Fitting a nanobody to a bacterial AsnC/Lrp domain

The surface this nanobody covers is a stretch of beta sheet and its neighbouring loops, with aromatic and aliphatic side chains lying among a few polar ones. It belongs to a bacterial transcription regulator, an AsnC/Lrp ligand binding domain-containing protein.

The target sequence: MPLNAYVLIHVSGPQTMSALRKIQKFKGVMSAHVVVGPYDVIAFVEGDNHKEIGDLVFTKIRRVQGVTATTTCFAMEV

The starting nanobody: QVQLQESGGGLVQPGGSLRLSCAASGDTSSIFAMGWYRQSPGKQRELVATIIKGIGPFHVYSVKGRFTISRENAKNAWYLQMNSLKPEDTGVYYCHALSSKSRQSWGQGTQVTVSS

Predicted complex (target, then binder):
């Protein structure tokens, strides 16, 4: 079964829309939106495992010009 | 397994308000994100708002100041208060949960129609 997560993304203000358009196009990004609050963009992502999602975040999303921070939200197993 | 059921949709005039409710059952203690999506005619389903446990609510910019997501801690339920409704808010609204092992759950949808 695929693994899904929310990725919360900070983007420098002038670059928010250009970053959004790039993020929306990556394989594994099911959707992304500009949001209100302490983050600028929220992405809903899908991968086969934690490594695939980690690779998407660290090698693609975080490399987009203007992206200054990300937080990946998975369910925590107890 | 989590089961979701929406209620509260309907027909409303521009400027009006509606309150959507989502009731969750099953393995509800595993839910860490609870939210609302909508699908307008001819468009893809899109996020409206979500609450991520421990972090807080997020609303997409297009509903800023008009919609508010909330949850009721004691009742496995969350709500979308929709004020100042516009014709472009018309669509089917789905509640959504993301739970342990990153499983998604969707409701069957409730129709919201904003029309004069």
């Amino acid at each position: 079964m695929p693994l899904n997560a929310y990725v919360l993304i900070h983007v420098s203000g002038p670059q928010t829309m250009s970053a959004l358009r790039k993020i929306q196009k990556f394989k594994g990004v099911m959707s992304a939106h500009v949001v209100v609050g302490p983050y600028d963009v929220i992405a809903f992502v899908e991968g086969d495992n934690h490594k695939e999602i980690g690779d998407l975040v660290f090698t693609k999303i975080r490399r987009v010009q203007g992206v200054t921070a990300t937080t990946t939200c998975f369910a925590m197993e107890v | 397994q989590v089961q979701l059921q929406e209620s509260g949709g309907g027909l409303v005039q521009p400027g009006g308000s509606l309150r959507l409710s989502c009731a969750a059952s099953g393995d509800t203690s595993s839910i860490f994100a609870m939210g609302w999506y909508r699908q307008s005619p001819g468009k893809q389903r899109e996020l409206v708002a979500t609450i991520i446990k421990g972090i807080g609510p997020f609303h997409v910019y297009s509903v800023k100041g008009r919609f508010t997501i909330s949850r009721e801690n004691a009742k496995n339920a969350w709500y979308l208060q929709m004020n100042s409704l516009k014709p472009e808010d018309t669509g089917v609204y789905y509640c959504h949960a993301l739970s342990s092992k990153s499983r998604q759950s969707w409701g069957q949808g409730t129709q919201v129609t904003v029309s004069s």

However plausible they look, all the structures and binding effects here are computed, not measured. Residues are numbered sequentially along each chain, not by an antibody scheme. Every substitution is in the nanobody's binding loops, CDR1 to CDR3, and each mutant is made from and compared with the current lead, the best design so far.

Would one expect Leu98→Ser to bind less well than the starting design? Yes, much weaker binding is predicted. In CDR3, Leu98 rests against the target's Asn4 and Tyr6, whereas serine only grazes Tyr6 and Phe44. The nanobody's Ser102 also loses its hydrogen bond to the Asn4 backbone, suggesting that leucine's nonpolar bulk helps seat the loop.

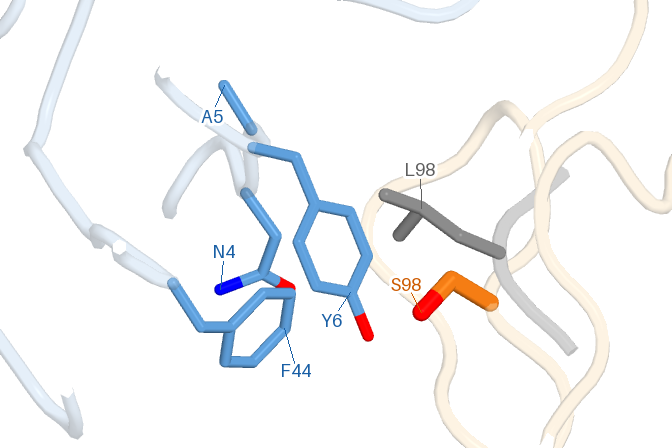
Leu98→Ser, with the old side chain gray, the new one orange, and target Asn4, Ala5, Tyr6 and Phe44 blue. Throughout, dashed lines are the polar contacts of just the one model drawn; the text follows the consensus of the predictions, so the two can differ.

What happens to binding with Ala33→Leu/Ser100→Arg? It likely falls sharply. In the current lead, Ala33 of CDR1 touches the target's Tyr6, and Ser100 of CDR3 just reaches its Ala75. The mutant has no reliable modelled placement, and this pair alone cannot tell us which substitution is responsible.

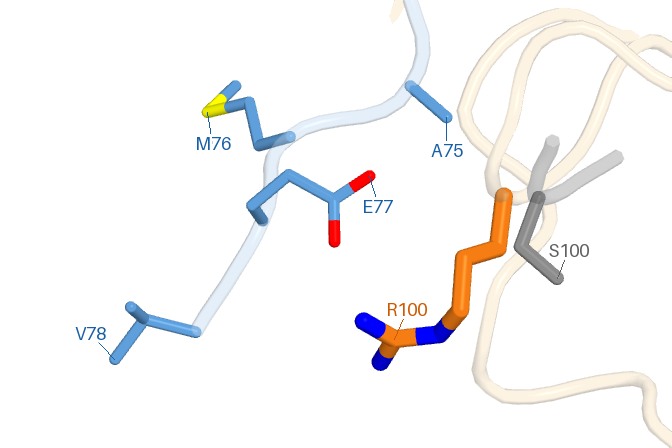
Ser100→Arg beside target residues Ala75 to Val78.

Is Ile55→Asn/Ser100→Asp an improvement on the current lead? No, its predicted binding is on par. Asparagine keeps the contact that Ile55, in CDR2, makes with the target's Leu8, while aspartate merely brushes target Ala75 and Met76. Both positions seem to accept these polar side chains, but neither substitution is kept.

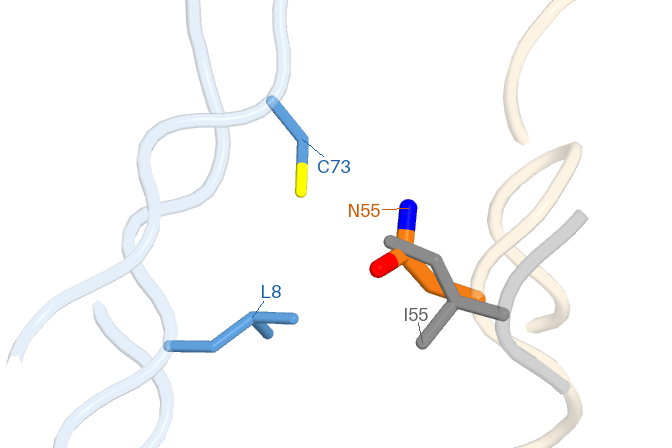
Ile55→Asn with the target's Leu8 and Cys73.

Should we anticipate weaker binding from Ile52→Val? No, comparable binding is anticipated. Ile52 in CDR2 lies against the target's Tyr6 and Cys73, and valine, one carbon smaller, keeps only Cys73. New contacts elsewhere, including those of the nanobody's Phe58 with target Gly37 and Pro38, may compensate. Isoleucine stays.

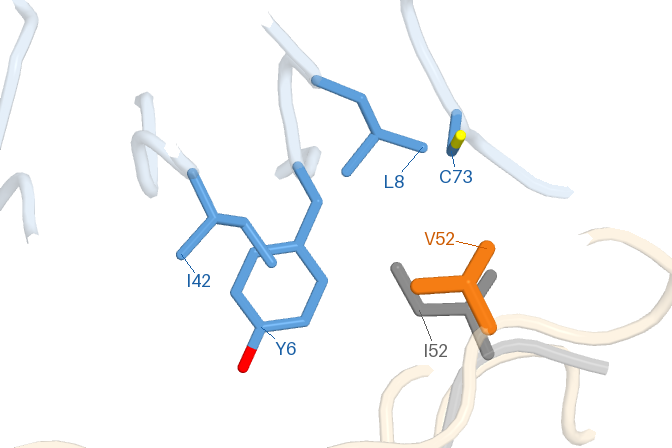
Ile52→Val among target Tyr6, Leu8, Ile42 and Cys73.

What does Phe32→Tyr do to binding? It likely stays put. Either ring at this CDR1 position leans on the target's Cys73, Phe74 and Ala75, and the added hydroxyl finds no hydrogen bond across the interface. The starting design remains the current lead.

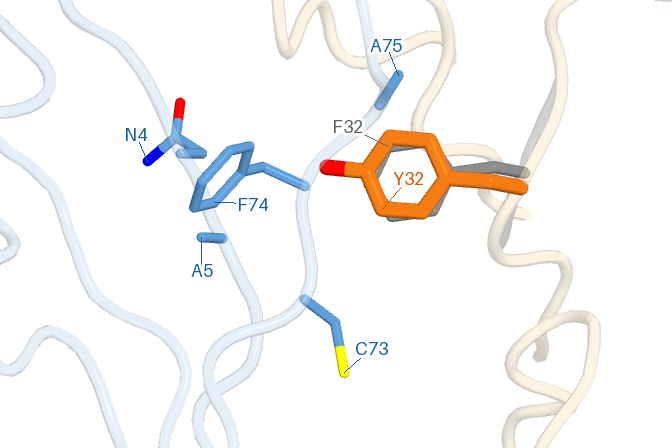
Phe32→Tyr next to the target's Cys73, Phe74 and Ala75.

Does Phe32→Tyr/Phe58→Ile improve on the current lead? Yes, it is predicted to bind better, and both substitutions are carried forward. In CDR2, Phe58 meets the target's Leu8, Val35 and Tyr39; isoleucine keeps the first two and trades Tyr39 for Ile42. Tyr32 holds on to target Phe74 and Ala75 but leaves Cys73. Since the tyrosine alone makes little difference, the gain probably comes from Ile58 or from the pairing. A branched aliphatic side chain may nest better than a flat ring among three aliphatic neighbours.

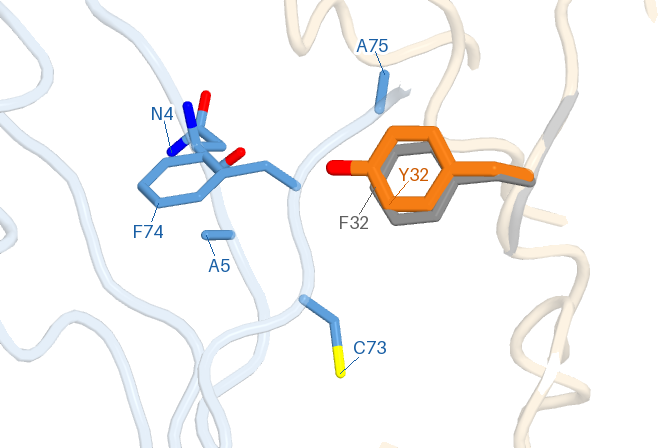
The Phe32→Tyr half of the pair, with target Asn4, Ala5, Cys73, Phe74 and Ala75.

Would one expect Gln104→Gly to bind less well than this new lead? Yes, far weaker binding is expected. Gln104 in CDR3 hydrogen bonds to the target's Asn4 and lies against both it and Phe44. Glycine hardly reaches Asn4, and the nanobody's Ser102 loses its hold on target Leu3 and Asn4 too. With no side chain and a more flexible backbone, glycine may loosen this whole stretch.

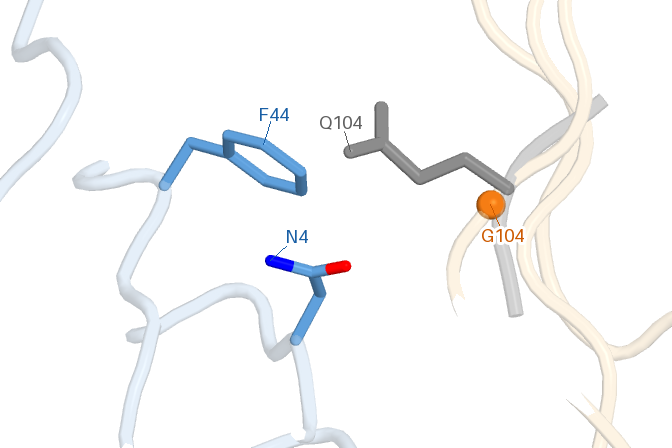
Gln104→Gly facing target Asn4 and Phe44.

How does binding respond to His59→Trp? It likely goes down. This CDR2 residue forms a backbone-to-backbone hydrogen bond with the target's Val36, which tryptophan preserves while also pressing against that valine. Farther away, the nanobody's Gln104 stops packing against target Asn4. These contacts do not clearly explain the decline.

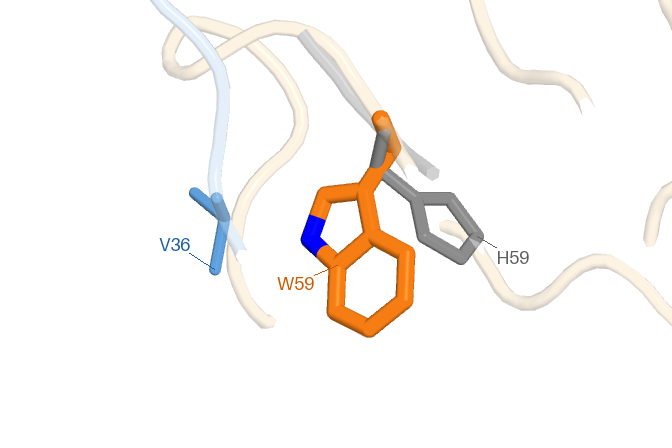
His59→Trp alongside the target's Val36.

Is Leu98→Ser/Ser99→Ile a better binder than the current lead? No, it is predicted to be a long step backward. Serine again swaps leucine's contacts with target Asn4 and Tyr6 for a glancing touch on Tyr6 and Phe44. Its CDR3 neighbour Ser99 only skims the target's Ala75, and isoleucine there finds no lasting partner. The nanobody's Ser102 and Gln104 both lose contacts with Asn4. Nonpolar bulk one position along apparently cannot stand in for Leu98.

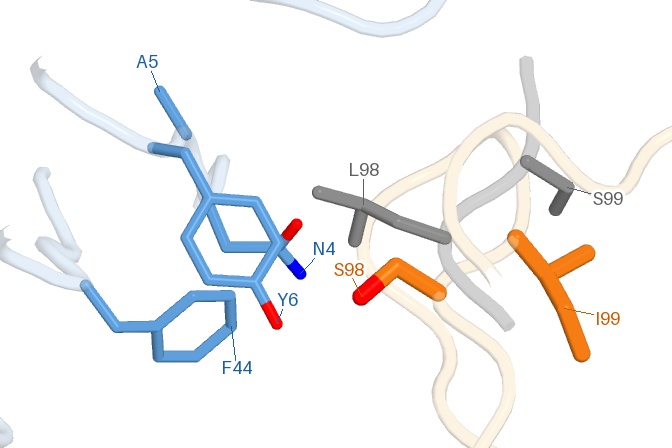
Leu98→Ser/Ser99→Ile with target Asn4, Ala5, Tyr6 and Phe44.

Should Leu98→Arg be expected to weaken binding? Yes, and the predicted loss is large. Where leucine sits on the target's Asn4 and Tyr6, arginine leaves the complex without a dependable structure. Burying a long, charged side chain here is probably costly. Together with the serine mutants, this points to a need for a medium-sized nonpolar residue.

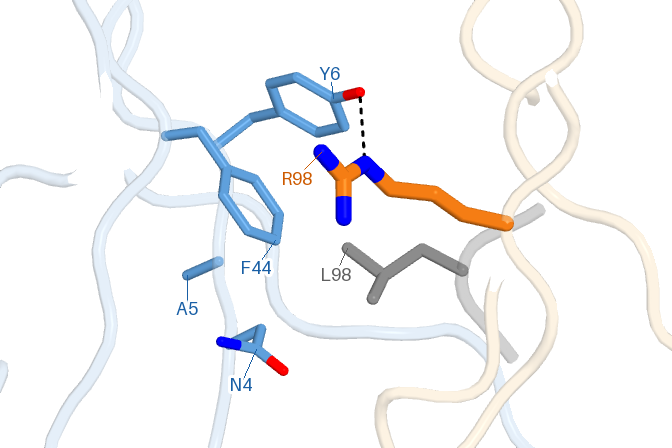
Leu98→Arg near target Asn4, Ala5, Tyr6 and Phe44.

What becomes of binding with Tyr32→Phe/Ala33→Lys? It likely drops steeply. In the current lead, Tyr32 contacts the target's Phe74 and Ala75, and Ala33 its Tyr6; the mutant cannot be placed with any certainty. Phenylalanine at 32 is tolerated in the starting design, so suspicion falls on lysine, which would bring a charge to a spot occupied by a methyl group.

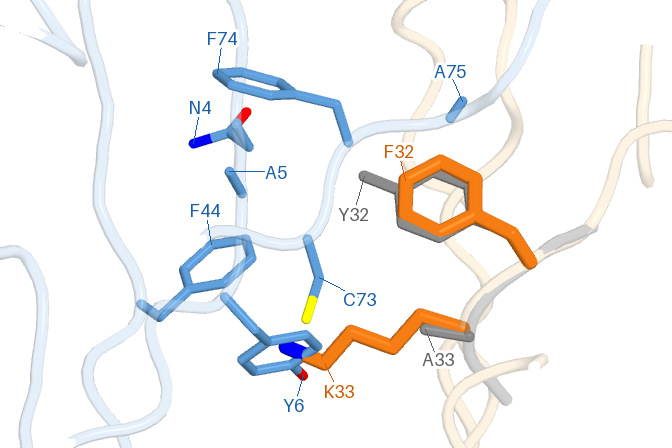
Tyr32→Phe/Ala33→Lys laid onto the earlier design's pose, with target residues including Tyr6, Phe74 and Ala75.

Is Ile58→Pro an advance on the current lead? No, it is a major predicted setback. Isoleucine fits among the target's Leu8, Val35 and Ile42, and with proline no trustworthy arrangement emerges. Proline probably fills that patch poorly, and its ring may distort the backbone just where the nanobody's His59 pairs with target Val36.

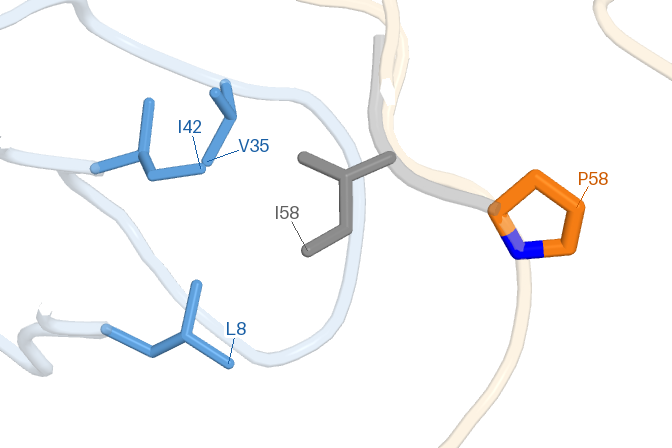
Ile58→Pro superimposed on the earlier design's pose, with target Leu8, Val35 and Ile42.

Would one anticipate poorer binding from Arg103→Phe? No, about the same is anticipated. Arginine at this CDR3 position scarcely meets the target's Met1, while phenylalanine settles against it. The nanobody's Thr50 gains a contact with target Tyr6, but its Gln104 lets go of target Asn4. The gains and losses may cancel, and arginine stays.

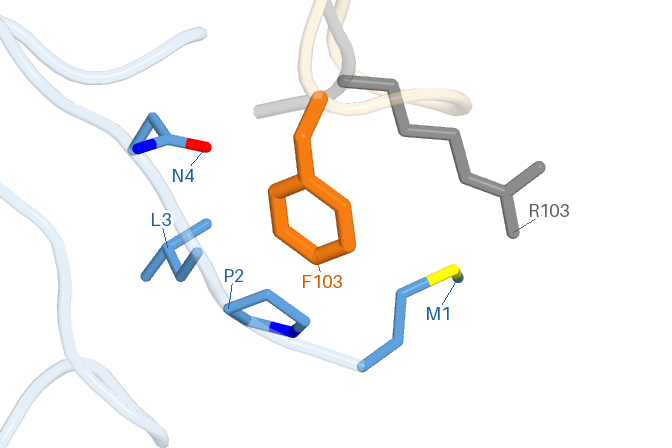
Arg103→Phe beside target residues Met1 to Asn4.

What happens to binding with Ala33→Leu alone? It likely plunges. Alanine's contact with the target's Tyr6 gives way to a complex that cannot be modelled reliably. Leucine is therefore enough to do the damage without the earlier Ser100→Arg, perhaps because its forked side chain fits awkwardly against the tyrosine ring.

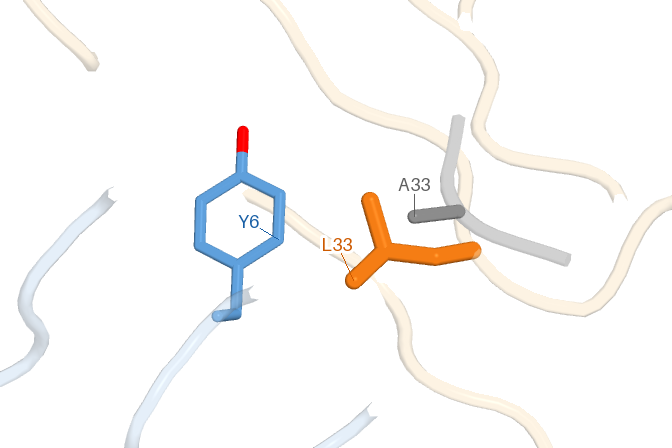
Ala33→Leu opposite the target's Tyr6.

Does Ala33→Phe/Ser102→His improve on the current lead? No, predicted binding takes a step backward. Phe33 keeps the target's Tyr6 and also reaches its Cys73, Phe74 and Ala75, so a large, flat side chain can be accommodated. His102, however, retains only target Leu3, giving up serine's packing and hydrogen bond with Asn4. The nanobody's Leu98 and Gln104 also lose contacts. The cost in CDR3 may outweigh the gain in CDR1, though the two substitutions cannot be judged separately.

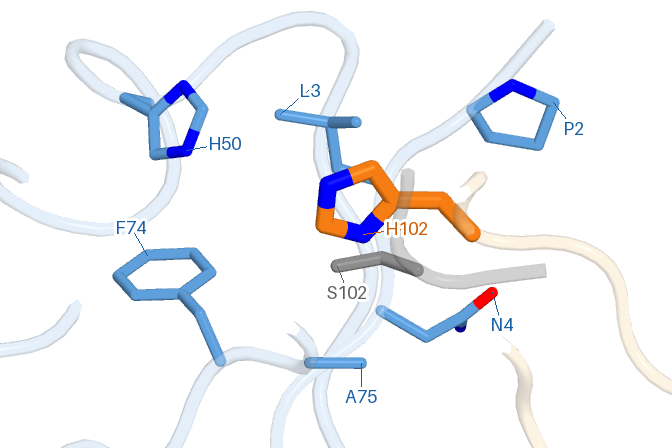
Ser102→His with target residues including Leu3, Asn4, Phe74 and Ala75.

Would one expect Ala33→Pro to bind less well than the current lead? No, better binding is expected, and this mutant takes over as the lead. Proline touches the target's Tyr6 as alanine does, but the surrounding contacts change. The nanobody's Ser29 and Ser30 gain hydrogen bonds to the backbones of target Val78 and Met76, respectively, and its Ile31 comes to rest on Val78. In exchange, Tyr32 leaves target Phe74 and Ala75, and Ile52 leaves target Tyr6. Compact, rigid proline may hold CDR1 in a shape that runs alongside the target's tail.

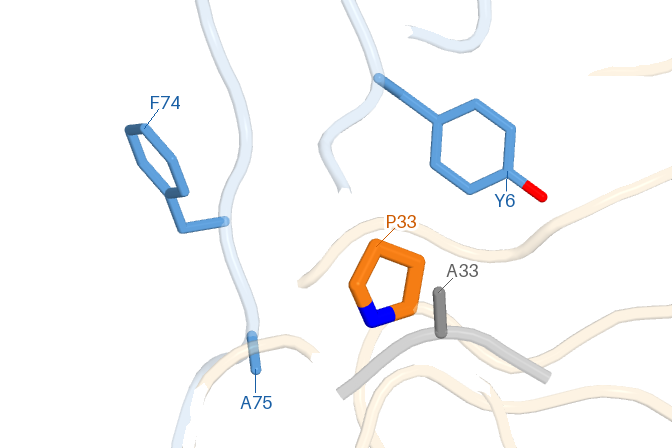
Ala33→Pro with target Tyr6, Phe74 and Ala75.

What does Ser102→Ile/Gln104→Leu do to binding? It likely goes down a long way. In the current lead, Ser102 hydrogen bonds to the backbones of the target's Asn4 and Ala75, while Gln104 lies against its Asn4 and Phe44. Neither replacement makes a persistent contact, and the nanobody's residues 29 to 31 lose their grip on the tail. Greasier side chains seem a poor match for this partly polar site, although either substitution could be the main cause.

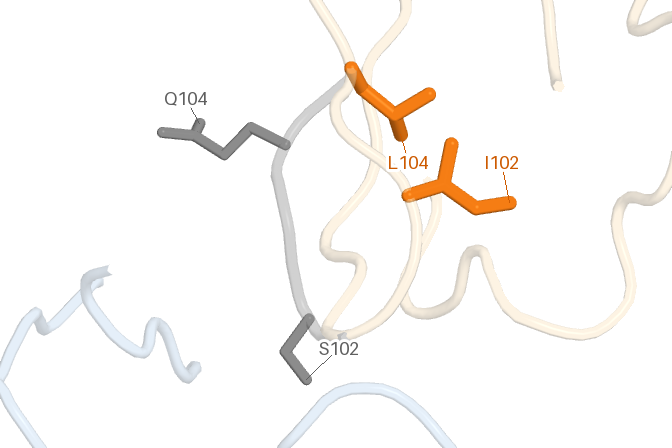
Ser102→Ile/Gln104→Leu, with the old binder laid onto the new pose and no target residue close enough to draw.

The best design overall carries Phe32→Tyr/Ala33→Pro/Phe58→Ile. It is predicted to bind far better than the starting nanobody, and its interface is modelled with confidence.

Its sequence: QVQLQESGGGLVQPGGSLRLSCAASGDTSSIYPMGWYRQSPGKQRELVATIIKGIGPIHVYSVKGRFTISRENAKNAWYLQMNSLKPEDTGVYYCHALSSKSRQSWGQGTQVTVSS

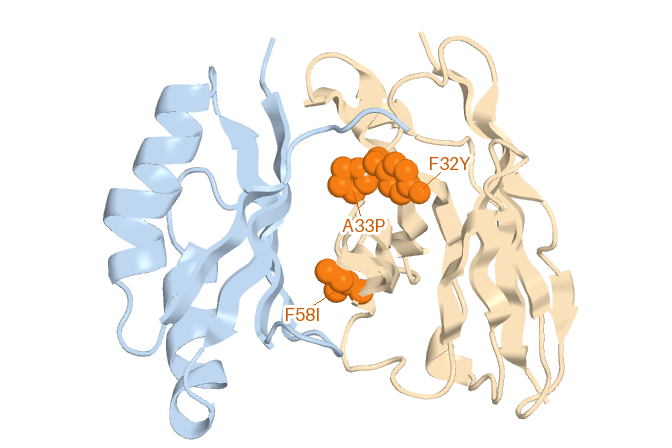
The final complex, with the target pale blue, the nanobody pale orange, and Tyr32, Pro33 and Ile58 as orange spheres.

Against this target, the predictions favor well-fitted nonpolar side chains over the sheet, flanked by backbone hydrogen bonds. On the nanobody, that means proline at 33 against target Tyr6, isoleucine at 58 against target Val35, and leucine at 98 near target Asn4 and Phe44. The nanobody's His59 and Tyr61 pair with the backbone of target Val36 and Val34, and its Ser29 and Tyr32 do the same with target Val78 and Met76. Around the target's Asn4, the favored binder keeps a small polar serine at 102 and a glutamine at 104.

Nanobody positions 32, 52, 55, 100 and 103 appear to allow some variation. The predictions argue against serine or arginine at 98, leucine and probably lysine at 33, proline at 58, tryptophan at 59, glycine at 104, and making 102 and 104 hydrophobic together. Extra contact from a bigger side chain is not enough: the favored designs fill the nonpolar patches while keeping the backbone pairings and the hold on the target's Asn4.